Binder design against a Chryseobacterium DUF7674 domain-containing protein

The target is a DUF7674 domain-containing protein from Chryseobacterium.

Target sequence: MNHTEAVAEIIKVIPETKEEFQESYKTKSPYMVINVFTRQIKKLIRDNDQKILLKSIRKMNQLYNKGDQALKNAIENIFIYSLDSFTFSSEPAYKKMIFDKMSLSLQNNYLHQVYKSGI

Starting minibinder sequence: SNEEKREEILRLIEELSALVNKKEIDVKKARKIFSRIIELFKSLGFDLEEKDFELLEKFFNVPEKDKRSKLKHVMRRLLQKFLAKSD

This is the structural model for those sequences.
């Protein structure tokens, strides 16, 4: 699965992203595609929209599992890397819900990043 | 154009990601890519702090066993700085 196919998958979960993806530069790179999706997930967390949030996390799991190396890299370097930043003020149970919904592969990548943080 | 420079930064970050996944870290190539990204940041008017340069210097001074982890960290920090300015 490449980033162009990922755009279609994201729109299935968050239809309002269709308008944002009309801007051609938003679809030219897997990094821009995943940045759009990650910003929407941050918004769903802020707005406490749990139903769409959990569907979005399931979709992120699928993108990571089926994605080519460039798409996997974008998910690791944007979504996983910034996860603590956009869940910092969330209640512990809410953070656990998000983490538990992530696939084992995403959970392992997150834990690896946390334990390997460079100083 | 500024759009072309932003696209080049994203391609360079993807090249760094590919380097991170190789069995051996090509430090010389990584250094060239970082230098180009910094040049593009300056050209786009991004604020570069002294701690950004210190982070790069630390990469070159870590033991070989830690270079992969440090390269990932530096790459991710540059990517986040780029994305924050693009929002």
């Amino acid at each position: 699965m490449n980033h162009t196919e990922a755009v279609a998958e994201i729109i299935k979960v968050i239809p309002e992203t269709k308008e944002e993806f009309q801007e051609s530069y938003k679809t030219k790179s897997p990094y821009m595609v995943i940045n759009v999706f990650t910003r929407q997930i941050k918004k769903l967390i802020r707005d406490n929209d749990q139903k769409i949030l959990l569907k979005s996390i399931r979709k992120m799991n699928q993108l990571y599992n089926k994605g080519d190396q460039a798409l996997k890299n974008a998910i690791e370097n944007i979504f996983i890397y910034s996860l603590d930043s956009f869940t910092f003020s969330s209640e512990p149970a809410y953070k656990k819900m998000i983490f538990d919904k992530m696939s084992l592969s995403l959970q392992n990548n997150y834990l690896h990043q946390v334990y390997k943080s460079g100083i | 154009s500024n759009e072309e420079k932003r696209e080049e930064i994203l391609r360079l970050i993807e090249e760094l990601s590919a380097l991170v996944n190789k069995k051996e870290i090509d430090v010389k190539k990584a250094r060239k890519i970082f230098s180009r990204i910094i040049e593009l940041f300056k050209s786009l008017g991004f604020d570069l702090e002294e701690k950004d340069f210190e982070l790069l210097e630390k990469f070159f001074n870590v033991p070989e066993k830690d270079k992969r982890s440090k390269l990932k960290h530096v790459m991710r920090r540059l990517l986040q700085k780029f994305l924050a300015k693009s929002d």

Every structure and binding outcome here comes from computation, not from measurement.

1. Binder L10 rests against target Y31 and M32, and binder E14 against Y31. What follows from swapping L to F at position 10 and E to D at position 14? Result: Predicted binding is essentially unchanged, and the starting design remains the running best. F10 keeps the leucine's contacts and adds target S29, while D14 hydrogen-bonds to Y31. The swaps may each be neutral or may offset one another.

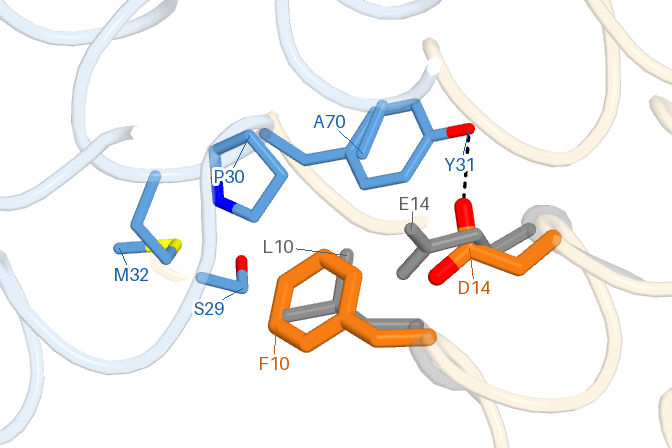
L to F at position 10 and E to D at position 14, with old side chains gray, new ones orange and target residues, including S29, Y31 and M32, blue. These views use one predicted model apiece and draw its polar contacts as dashes; the description keeps to bonds found in a majority of the models.

2. Binder E7, in helix 1, forms a salt bridge with target K28. How does E to L at position 7 fare? Result: Predicted binding is improved, and the swap is kept. L7 packs against K28, and binder L10 now reaches target S29. Lysine has a long hydrocarbon stem, and covering it may be worth more than an exposed charge pair.

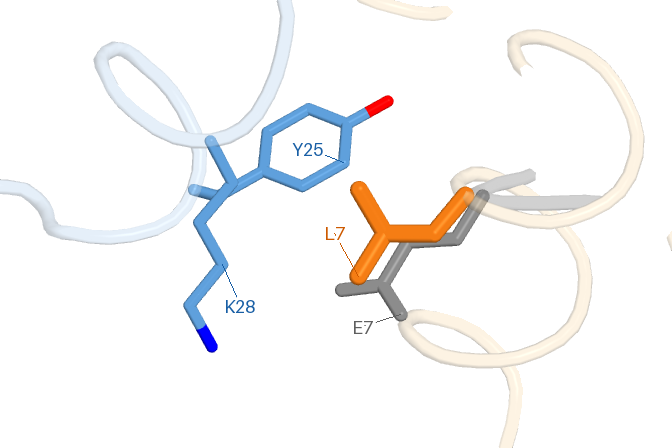
E to L at position 7, beside target Y25 and K28.

3. Binder E14 now only grazes target Y31 and A70, while binder L83, in helix 4, sits against target N35 and I78. What do E to W at position 14 and L to S at position 83 do? Result: The predicted loss is large, and both swaps are dropped. The binder cannot be placed reliably. Serine may give up nonpolar packing, or tryptophan may crowd the interface.

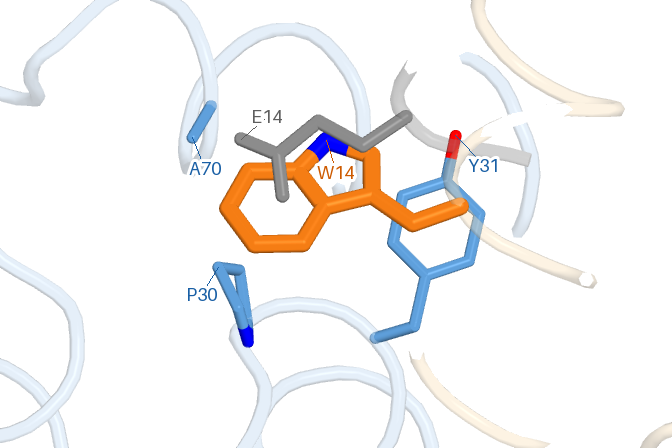
E to W at position 14, near target P30, Y31 and A70.

4. Binder N21 and S69 make marginal contact with target N73 and K116, respectively. What comes of N to S at position 21 and S to A at position 69? Result: The variant is about level by the score, so the running best stands. Neither new residue holds a steady target contact, suggesting that the old contacts contribute little.

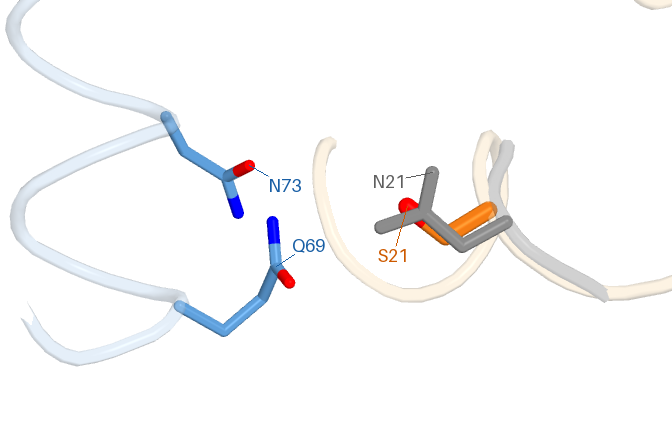
N to S at position 21, near target Q69 and N73.

5. Binder I13 packs against target Y31, and binder S69 brushes target K116. What is the effect of I to L at position 13 and S to E at position 69? Result: There is a predicted gain, and both swaps carry forward. L13 stays on Y31, while E69 hydrogen-bonds to target H112 and lies against K116. Binder L10 gains target Y25 and binder E14 a hydrogen bond to target S29, though binder E3 loses a salt bridge to target K28. An acid near lysine and a better-fitting leucine could both help.

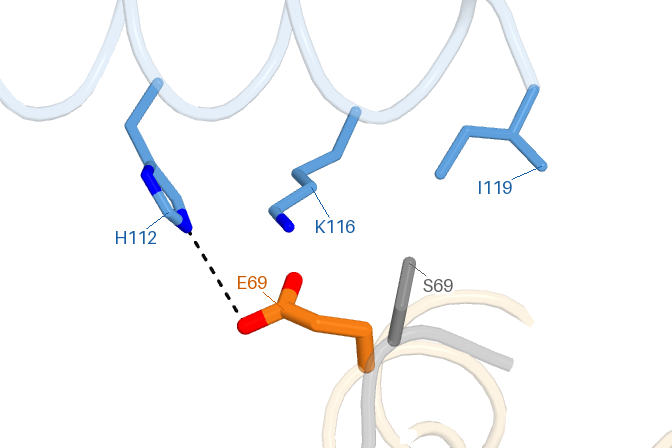
S to E at position 69, with target H112, K116 and I119.

6. Binder L10 nestles among target Y25, S29, Y31 and M32, while binder N21 skims target Q69 and N73. How do L to V at position 10 and N to R at position 21 perform? Result: Predicted binding is greatly reduced, and neither is kept. V10 retains only M32, and R21 packs against Q69. Binder L13, E14 and S17 lose packing, although S17 gains a hydrogen bond to N73. Valine is probably too short to fill the leucine's place.

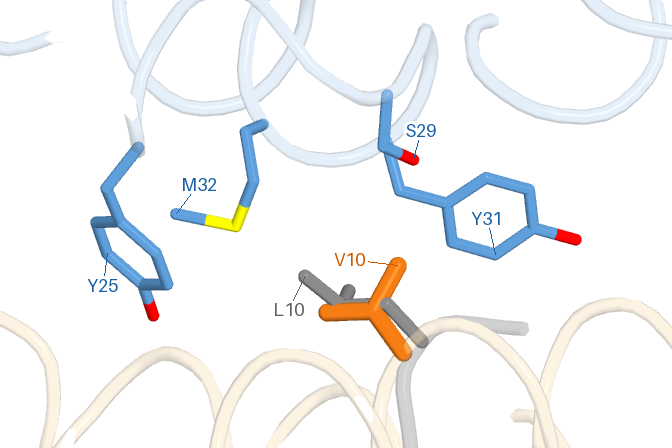
L to V at position 10, with target Y25, S29, Y31 and M32.

7. Binder R76 hydrogen-bonds to target N77 and packs against N77, Y81 and Q113; binder L83 meets target N35 and I78. What happens with R to Q at position 76 and L to Q at position 83? Result: The variant is far inferior by the score and is set aside. No dependable bound arrangement emerges. Glutamine lacks arginine's reach and leucine's nonpolar tip, so either swap could be responsible.

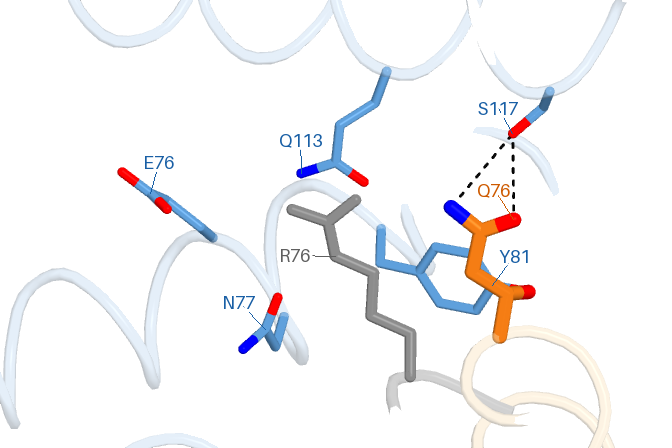
R to Q at position 76, near target N77, Y81 and Q113.

8. With binder L83 lying against target N35 and I78, what does L to Y at position 83 do alone? Result: It causes a large predicted loss, so L83 stays. The modelled binder has no reliable placement. This spot seems to suit a moderately sized aliphatic side chain and may lack room for a ring.

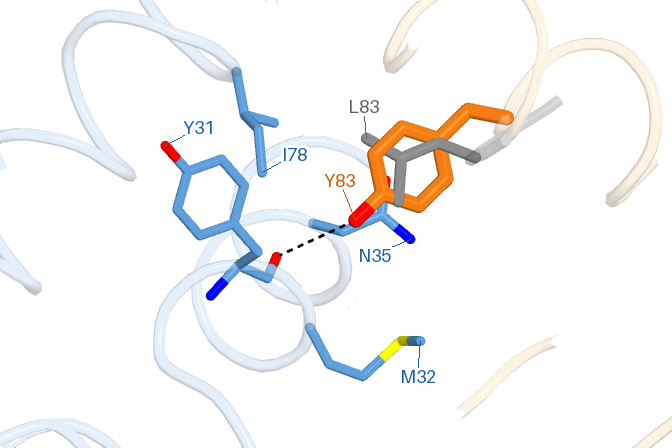
L to Y at position 83, with target Y31, M32, N35 and I78.

9. Binder L10 contacts target Y25, S29, Y31 and M32; binder E14 hydrogen-bonds to target S29 and rests on P30 and Y31. What follows from L to F at position 10 and E to Q at position 14? Result: Predicted binding is sharply reduced, and the running best holds. The bound geometry is uncertain. Since variant 1 tolerates F10, the cause may be Q14 or a poorer fit for phenylalanine in the updated binder.

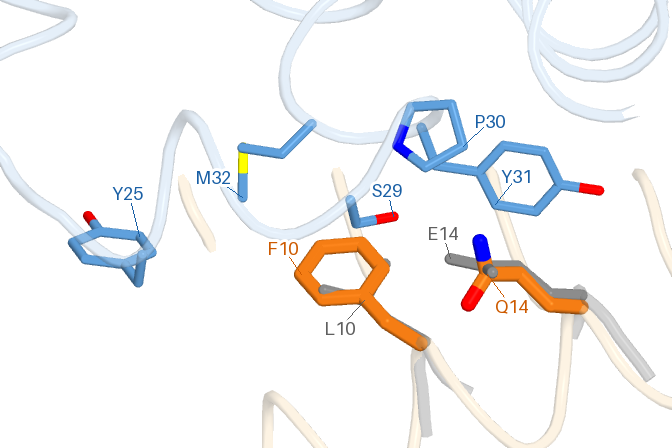
L to F at position 10 and E to Q at position 14, with target Y25, S29, P30, Y31 and M32.

10. Binder E14 engages target S29, P30 and Y31, whereas binder F82 scarcely reaches target Y25 and M32. How do E to R at position 14 and F to Y at position 82 fare? Result: The pair is discarded after a large predicted loss. No trustworthy complex is modelled. Reversing the charge at position 14 is a plausible cause, but the added hydroxyl at 82 cannot be excluded.

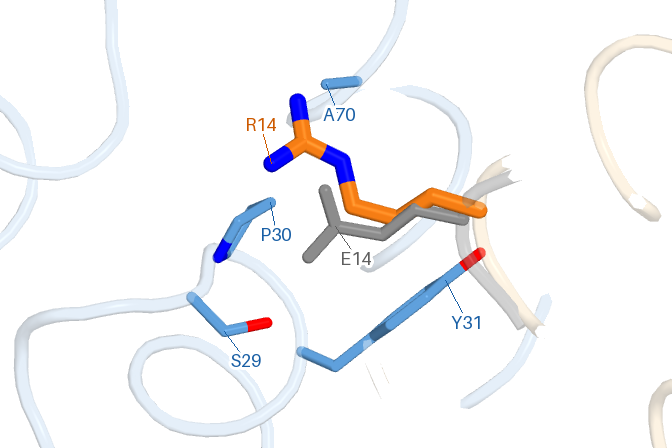
E to R at position 14, near target S29, P30 and Y31.

11. Binder D47, in a loop, has no lasting target contact, and binder Q80 leans on target Y81. What comes of D to E at position 47 and Q to H at position 80? Result: The variant is superior by the score and becomes the running best. H80 keeps Y81 and adds a hydrogen bond to the backbone of target N77. E47 makes no steady contact, so histidine, a ring able to hydrogen-bond, is the likelier contributor.

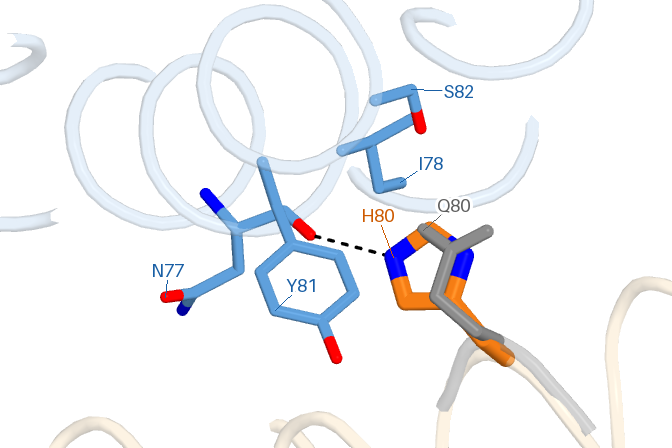
Q to H at position 80, with target N77, I78, Y81 and S82.

12. Binder L10 touches target Y25, S29, Y31 and M32; binder R76 hydrogen-bonds to target N77 and lies along N77 and Y81. What do L to F at position 10 and R to E at position 76 do? Result: Predicted binding is much reduced, and neither swap survives. The binder's placement is unreliable. As in variant 7, losing arginine may matter, but the accompanying swap prevents a firm attribution.

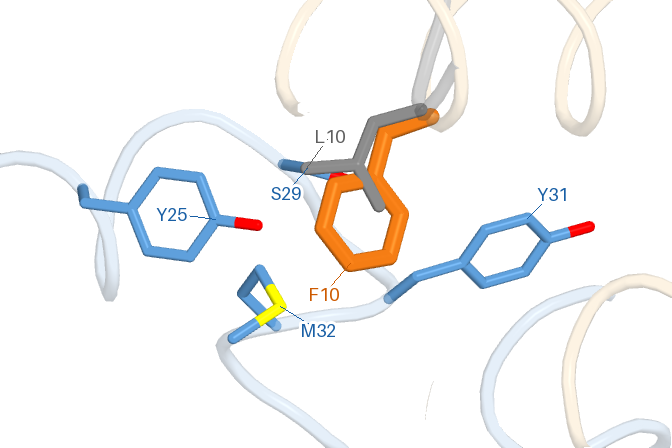
L to F at position 10, overlaid on the earlier design's pose, with target Y25, S29, Y31 and M32.

13. Binder L7 packs against target Y25 and K28, and binder L13 against target Y31. What happens with L to E at position 7 and L to I at position 13? Result: A large predicted loss leaves both leucines in place. E7 packs and forms a salt bridge with K28, and I13 still meets Y31, but binder positions 7 and 10 lose their packing on Y25. The charge pair apparently cannot make up for uncovering that ring.

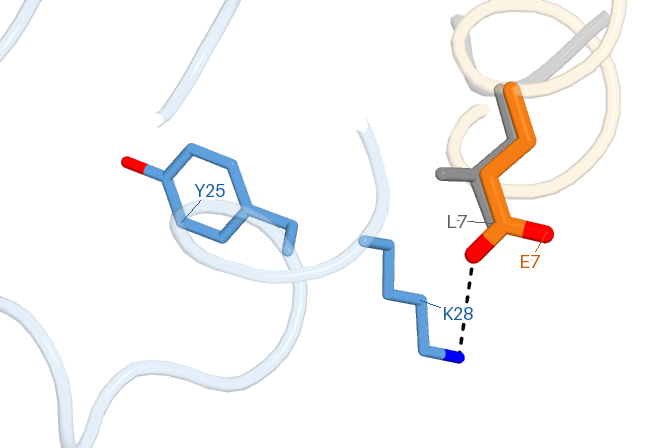
L to E at position 7, beside target Y25 and K28.

14. Binder L55, in helix 3, makes no consistent target contact, and binder S86 just brushes target Y25. How do L to E at position 55 and S to V at position 86 perform? Result: Predicted binding is improved, and both join the running best. V86 packs against target M32, and binder D87 gains packing on target R39. Valine's nonpolar match with methionine is the likely reason, though E55, without a steady contact, could act indirectly.

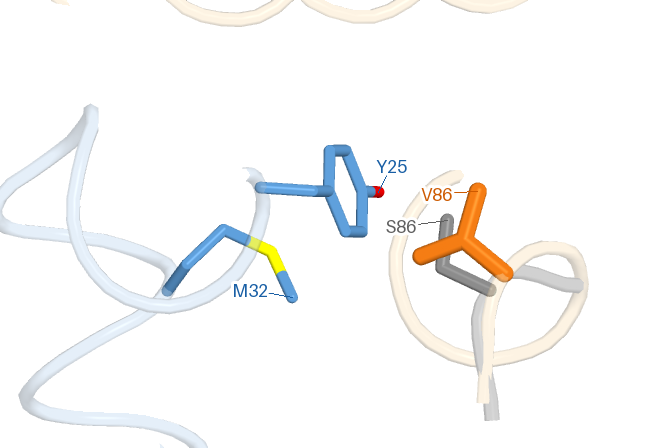
S to V at position 86, near target Y25 and M32.

15. Binder L7 covers target Y25 and K28, while binder E69 rests on target K116. What is the effect of L to E at position 7 and E to S at position 69? Result: The variant is far inferior by the score, and the running best stands. E7 only grazes K28, and S69 hardly reaches K116. Reduced packing at either site could explain the loss.

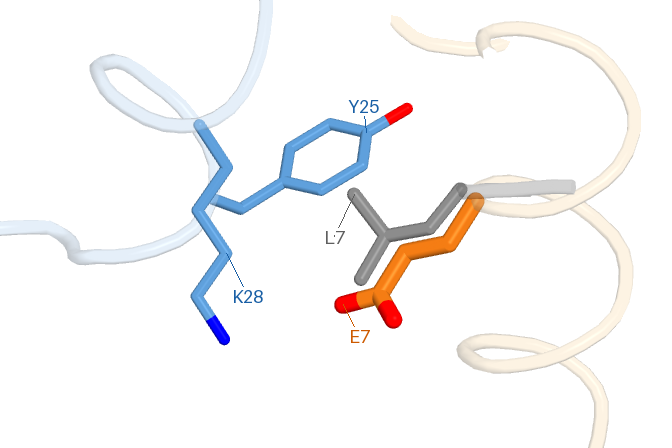
L to E at position 7, with target Y25 and K28.

16. Binder L13 sits on target Y31, and binder F82 lightly touches target Y25 and M32. What follows from L to F at position 13 and F to M at position 82? Result: Predicted binding is reduced, so both are dropped. F13 makes only glancing contact with Y31, as does M82 with Y25. Target I78 now meets binder H80 instead of binder L79, hinting that the helices settle differently.

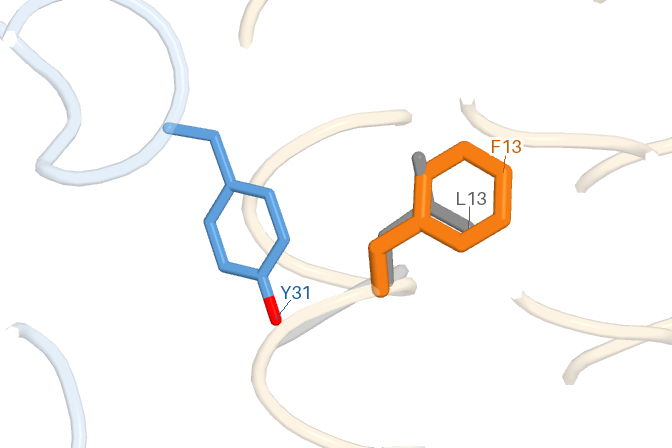
L to F at position 13, beside target Y31.

17. Binder L13 and V86 pack against target Y31 and M32, respectively. How do L to W at position 13 and V to M at position 86 fare? Result: The predicted loss is large, and neither is adopted. W13 scarcely meets Y31, although M86 reaches target Y25 and M32 and binder R76 gains packing on target N77. Together with variant 16, this suggests that rings fit poorly at position 13.

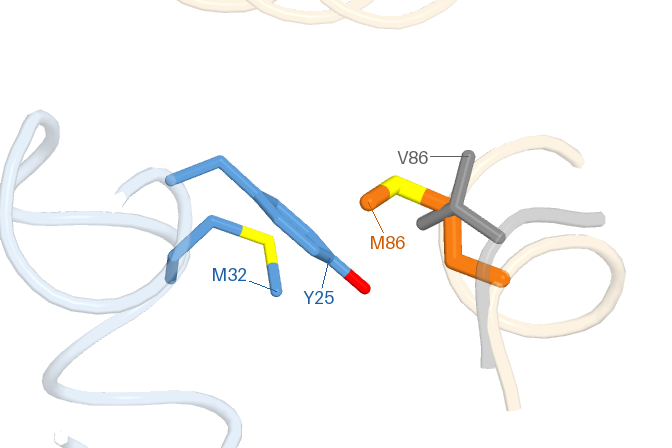
V to M at position 86, near target Y25 and M32.

18. Binder N21 now hydrogen-bonds to target N73. What does N to R at position 21 do? Result: Predicted binding is about the same, and N21 stays. R21 packs against and hydrogen-bonds to target Q69, apparently an even trade. This points to V10 as the likelier cause of the loss in variant 6.

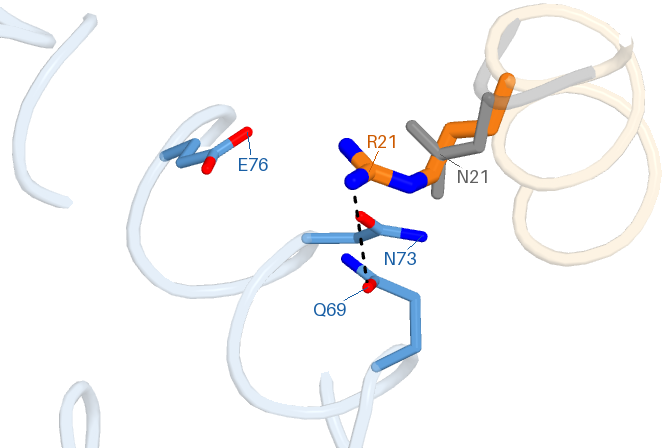
N to R at position 21, with target Q69, N73 and E76.

19. Binder E3 rests against target Y25; binder H80 contacts target Y81 and hydrogen-bonds to the target's N77 backbone. What comes of E to D at position 3 and H to L at position 80? Result: Predicted binding is greatly reduced, and the running best is retained. The shorter D3 has no stable target contact, and L80 keeps Y81 but lacks the hydrogen bond. Either loss could account for the outcome.

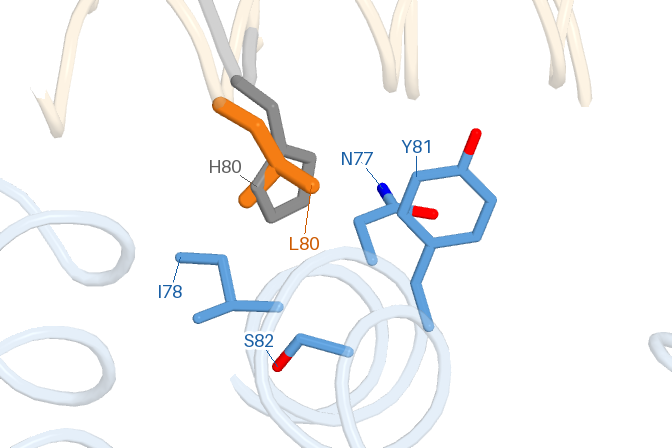
H to L at position 80, with target N77, I78, Y81 and S82.

The overall best is variant 14, far superior to the start by the score and with a confidently predicted interface. It carries L7, L13, E47, E55, E69, H80 and V86.

Final sequence: SNEEKRLEILRLLEELSALVNKKEIDVKKARKIFSRIIELFKSLGFELEEKDFEELEKFFNVPEKDKREKLKHVMRRLLHKFLAKVD

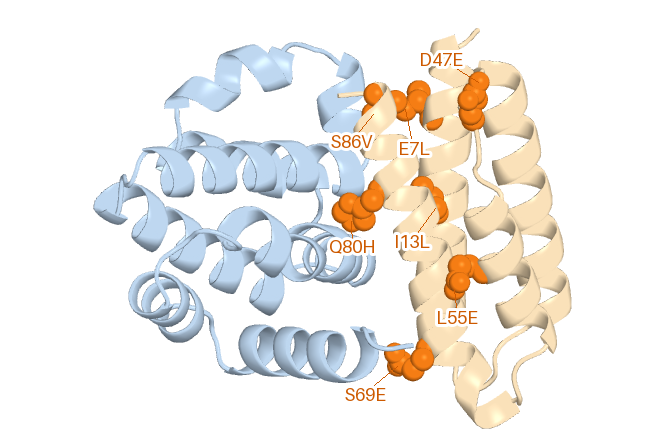
The final complex, with the target pale blue, the binder pale orange and side chains that differ from the start as orange spheres.

The predictions favor a nonpolar face on binder helix 1, with leucines at 7, 10 and 13 covering target Y25, K28, Y31 and M32. Beside them, binder E14, S17 and N21 hydrogen-bond to target S29, Y31 and N73, respectively, with position 21 tolerant of change.

On helix 4, they favor aliphatic side chains at 79, 83 and 86 against target Y31, M32, N35 and I78. Binder R76 and H80 combine hydrogen bonds to target N77 with packing on target Y81, while the binder's acidic E69 and D87 lie against target K116 and R39.

The clearest things to avoid are tyrosine at binder position 83 and glutamate in place of L7. With less certainty, because the swaps come in pairs, the predictions also disfavor valine at 10, aromatic rings at 13, losing the acid at 14, polar residues at 83, and replacing R76 or H80.